A lysine on a helix of ribosomal protein uL22 sits at the heart of our site, where all three binding loops of a nanobody meet it. Every structure and every shift in binding here is a computed prediction, unconfirmed by measurement.

The target, uL22: MQAKAVARTVRIAPRKARLVMDLIRGKQVGEAVSILNLTPRAASPIIEKVLKSAIANAEHNYEMDANNLVISQAFVDEGPTLKRFRPRAMGRASQINKRTSHITIVVSEKKEG

The starting nanobody: QVQLVETGGGLVQPGGSLRLSCTASEFIFLIYNMNWVRQAPGKGLEWLSGIKWNGSETSYADSVKGRFTISRDNAKNTLYLQMNSLQPDDTAVYFCARAAILSDFTSLEGLVYWGQGTQVTVSS

Numbering runs sequentially along each chain, without an antibody scheme, and that lysine is target Lys52. The binder approaches with Glu26, Ile28, Leu30, Ile31 and Tyr32 in CDR1, Trp53 and Asn54 in CDR2, and Ile101 and Leu102 in CDR3. Each variant is made from, and compared with, the best so far, our working design. All mutations are in the binder.

Does p.Ile28Val with p.Ile101Met hurt binding?

Result: Yes, it hurts predicted binding. Ile28 lies against target Gly30 and Asn67, and Ile101 against target Lys52 and Ala56. The variant cannot be placed reliably, and we cannot tell which mutation is responsible.

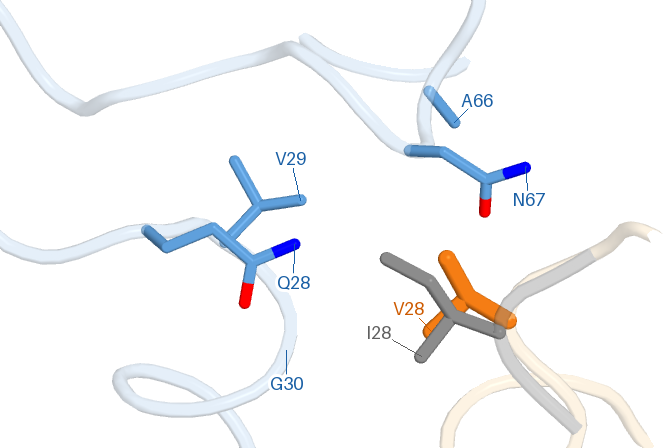
p.Ile28Val overlaid on the earlier pose near target Gly30 and Asn67, with the old side chain gray, the new one orange and target residues blue. The close-ups each come from a single predicted structure, whose polar contacts are dashed; a bond that most other predictions lack is treated as absent in the text.

Would p.Ile31Val be a step backward?

Result: Yes, modelled binding worsens. Ile31 rests on target Val33, and its backbone hydrogen-bonds to Lys52. Valine is one carbon smaller and may fill that space less well, though its pose is uncertain.

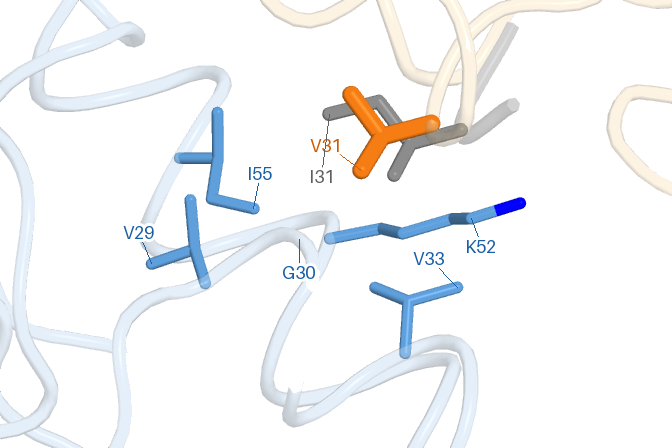
p.Ile31Val beside target Val33, Lys52 and Ile55.

Is binding lost with p.Ile31Glu?

Result: Yes, computed binding declines. No dependable pose emerges, but a carboxylate is plausibly a poor substitute for isoleucine against the target's nonpolar Val33, even with Lys52 nearby.

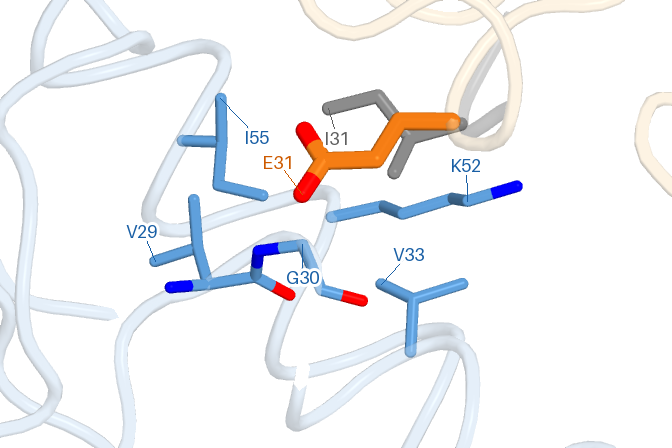
p.Ile31Glu overlaid on the earlier pose near target Val33 and Lys52.

Judge p.Tyr32Arg: does binding drop?

Result: Yes, it is predicted to drop. Tyr32 hydrogen-bonds to target Glu59. You might expect arginine to form a salt bridge there, but no trustworthy pose supports one. Perhaps the rigid ring positions a donor better than a flexible chain does.

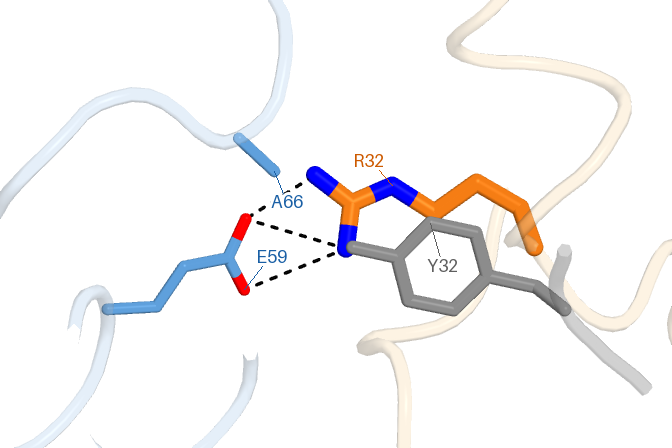
p.Tyr32Arg beside target Glu59 and Ala66.

With p.Trp53Leu and p.Leu102Thr, does the binder hold on as well as before?

Result: No, it is expected to hold less well. Trp53 covers target Val33, Asn37, Glu48 and Lys52, hydrogen-bonding to Glu48, while Leu102 lies along target Lys52, Ser53 and Ala56. Both replacements offer less nonpolar surface, but their contacts are unresolved and either could be at fault.

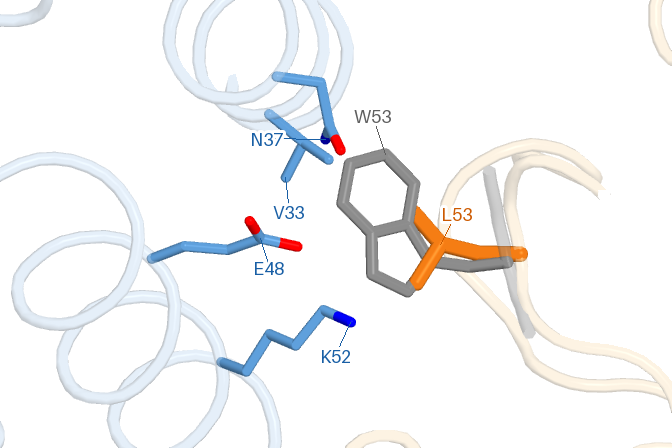
p.Trp53Leu among target Val33, Asn37, Glu48 and Lys52.

Does p.Trp53Ile with p.Leu102Lys strengthen the hold?

Result: No, predicted binding gets weaker. Isoleucine cannot supply tryptophan's hydrogen bond, and lysine brings positive charge to a position beside target Lys52. Either might matter, and the variant has no convincing placement.

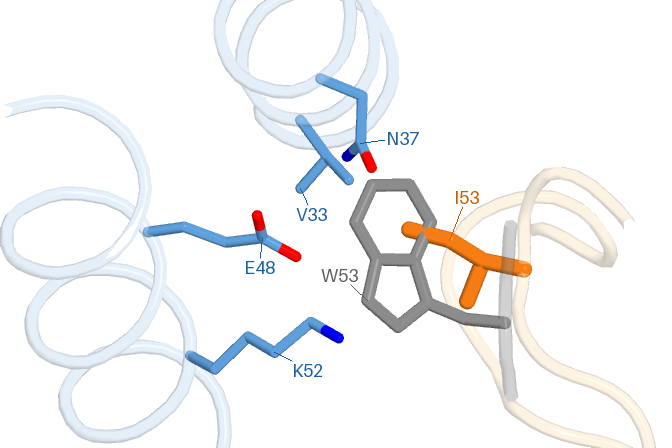
p.Trp53Ile among target Val33, Asn37, Glu48 and Lys52.

Does p.Trp53Lys alone hurt binding?

Result: Yes, binding suffers in the prediction. Lysine could in principle pair with target Glu48, as tryptophan's hydrogen bond does, but target Lys52 may repel it. Without a reliable pose, that remains conjecture.

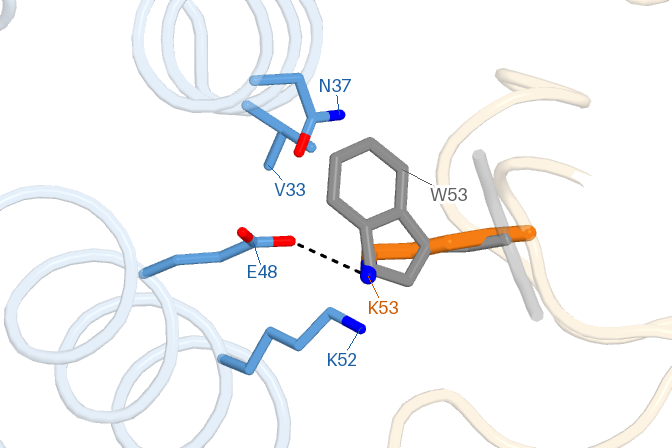
p.Trp53Lys near target Glu48 and Lys52.

Would p.Ile101Lys set this binder back?

Result: Yes, computed binding worsens. Ile101 nestles against target Lys52 and Ala56. The new arrangement is uncertain, but a charged tip probably suits alanine's methyl group and another lysine poorly.

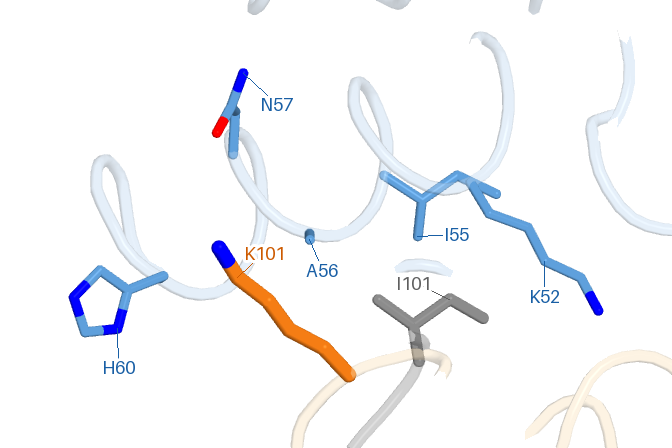
p.Ile101Lys overlaid on the earlier pose near target Lys52, Ile55 and Ala56.

Is binding lost with p.Ile28Thr plus p.Ile101Asp?

Result: Yes, modelled binding declines, and the start remains our working design. Both isoleucines turn polar, which may spoil packing at target Gly30 and Asn67, at Lys52 and Ala56, or at both sites. No credible pose settles the matter.

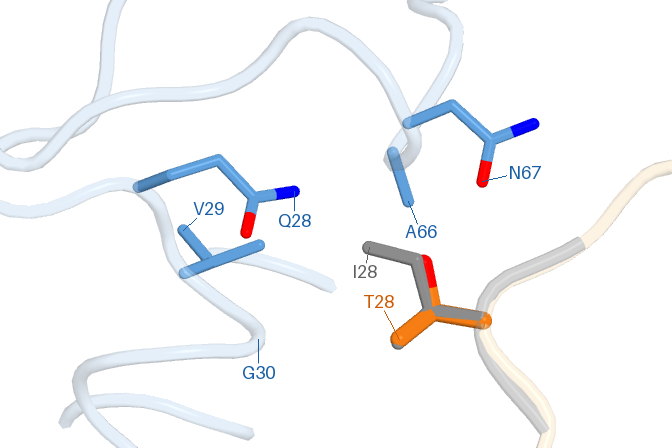
p.Ile28Thr overlaid on the earlier pose near target Gly30 and Asn67.

Consider p.Leu30His: does binding drop?

Result: No, predicted binding climbs sharply, and this becomes the working design. Leu30 simply leans on target Val33. His30 instead sits against target Gly30 and hydrogen-bonds both to its backbone and to Ser34. Histidine's ring can donate and accept hydrogen bonds, which likely suits a stretch of helix where glycine leaves the backbone accessible.

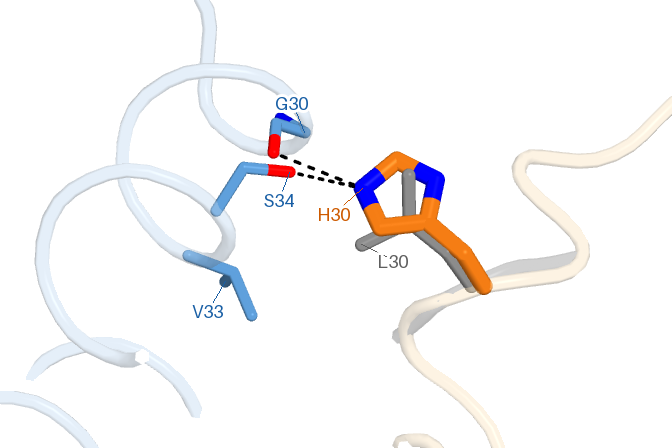
p.Leu30His beside target Gly30, Val33 and Ser34.

Does the p.His30Ser variant still hold on as well?

Result: No, its computed hold is far weaker, so His30 stays. The contacts with target Gly30 and Ser34 vanish, and serine makes no lasting ones of its own. Polarity alone seems insufficient without histidine's reach.

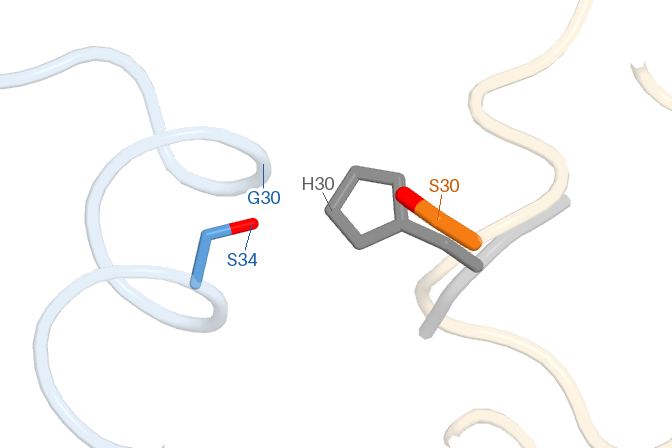
p.His30Ser beside target Gly30 and Ser34.

Does p.Ile28Leu strengthen the binder's grip?

Result: Yes, it strengthens predicted binding, and Leu28 joins the working design. Leucine gives up isoleucine's contact with target Gly30 and the backbone hydrogen bond to Asn67, settling against Ala66 and Asn67. Branching farther from the backbone may fit this target loop, though the contacts alone do not explain the gain.

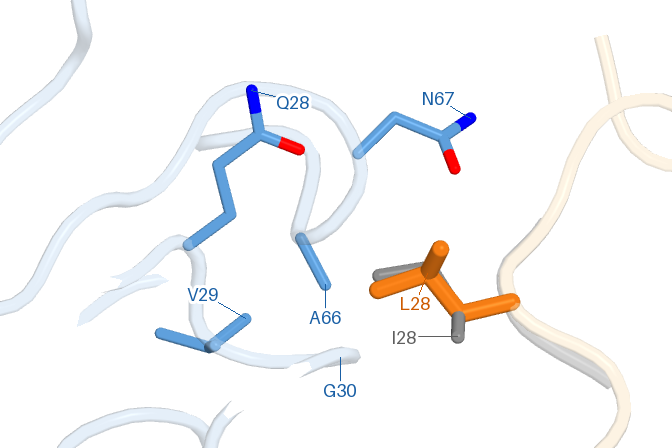
p.Ile28Leu near target Gly30, Ala66 and Asn67.

Would p.Asn54Tyr be a step backward?

Result: Yes, modelled binding worsens greatly, so Asn54 stays. Asparagine hydrogen-bonds to target Asn37, whereas tyrosine only grazes it. The bulky ring may be hard to accommodate, and it gains little contact in return.

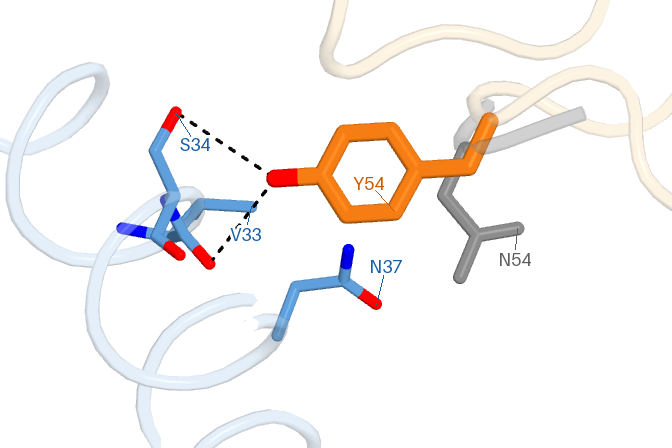
p.Asn54Tyr near target Val33, Ser34 and Asn37.

Is binding lost with p.Leu28Ile and p.Trp53Ser together?

Result: No, the prediction is a gain, and both mutations carry forward. Ile28 recovers its contact with target Gly30 and its backbone hydrogen bond to Asn67. Ser53 trades tryptophan's broad coverage and bond to target Glu48 for a hydrogen bond to Lys52. Binder Asn54 also loses its bond to target Asn37, which therefore seems dispensable.

We can assign credit here, because this variant differs only at position 53 from the earlier working design that introduced His30, and it ranks higher. With Ile28 and His30 present, then, serine is favored over tryptophan. A well-placed hydrogen bond may be worth more here than a large contact surface.

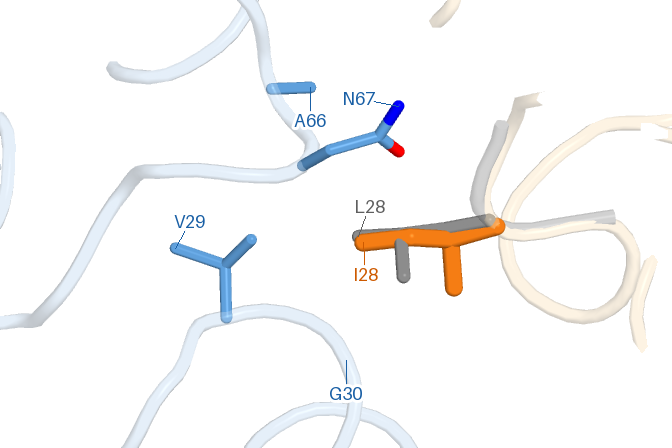
p.Leu28Ile near target Gly30, Ala66 and Asn67.

Now judge p.Ser53Thr: does binding drop?

Result: Yes, computed binding drops steeply, and we keep Ser53. Threonine loses the hydrogen bond to target Lys52 and merely brushes that residue and Asn37. It still has a hydroxyl, so its extra methyl group presumably keeps that hydroxyl from lining up.

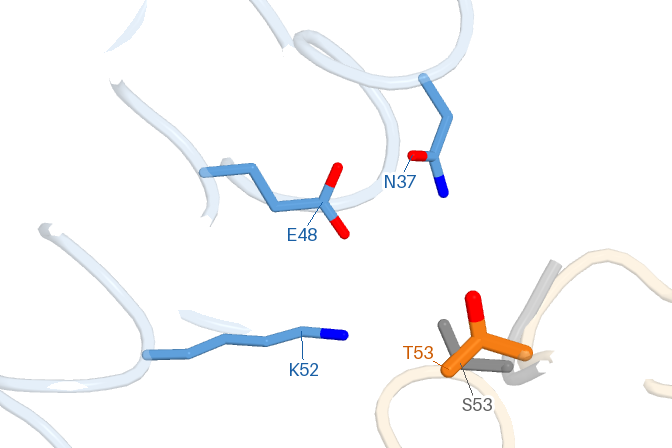
p.Ser53Thr near target Asn37, Glu48 and Lys52.

Does the p.Ile101Glu variant hold the target as well as before?

Result: No, it is predicted to hold far less well. In the working design, Ile101 fits against target Lys52, Ile55 and Ala56. The glutamate variant cannot be positioned with confidence. Since lysine also fares poorly here, the likely problem is replacing nonpolar packing with a charge of either sign.

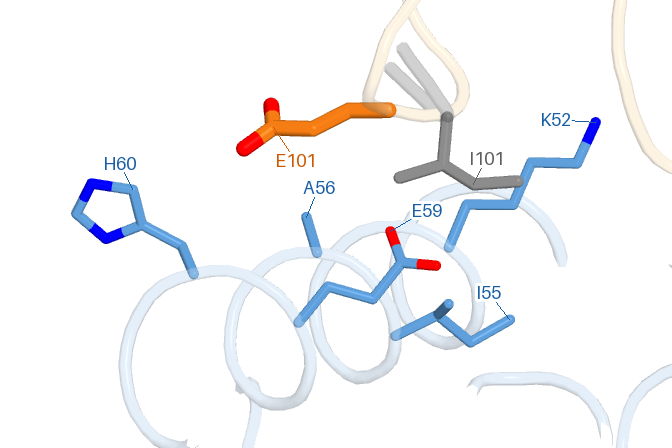
p.Ile101Glu overlaid on the earlier pose near target Lys52, Ile55 and Ala56.

The best design overall is the start plus p.Leu30His and p.Trp53Ser, with position 28 back at isoleucine. It is predicted to bind far better than the start, and its interface is modelled with confidence.

Its sequence: QVQLVETGGGLVQPGGSLRLSCTASEFIFHIYNMNWVRQAPGKGLEWLSGIKSNGSETSYADSVKGRFTISRDNAKNTLYLQMNSLQPDDTAVYFCARAAILSDFTSLEGLVYWGQGTQVTVSS

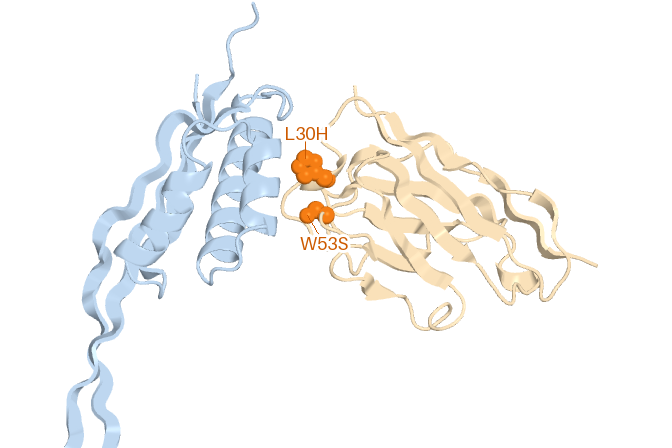
The whole final complex, with the target pale blue, the binder pale orange and the side chains that differ from the start as orange spheres.

So what does this target want from a binder? The predictions favor polar side chains of just the right reach: histidine at binder position 30 for target Gly30 and Ser34, serine at 53 for target Lys52, and tyrosine at 32 for target Glu59. The binder's backbone adds hydrogen bonds from Glu26 and Ile28 to target Asn67, and from Ile31 to target Lys52.

Around these, they favor branched nonpolar side chains. Binder Ile31 covers target Val33, while Ile101 and Leu102 lie along the target helix from Lys52 to Ala56, although Leu102 is never changed alone. Position 28 takes isoleucine or leucine; leucine does better alongside Trp53 and is untested with Ser53.

The predictions argue against charge at 31 and 101, arginine at 32, lysine at 53 and tyrosine at 54, and against shortening His30 to serine. Be wary, too, of swaps that look harmless: one carbon fewer at Ile31, or one more at Ser53, is enough to weaken predicted binding.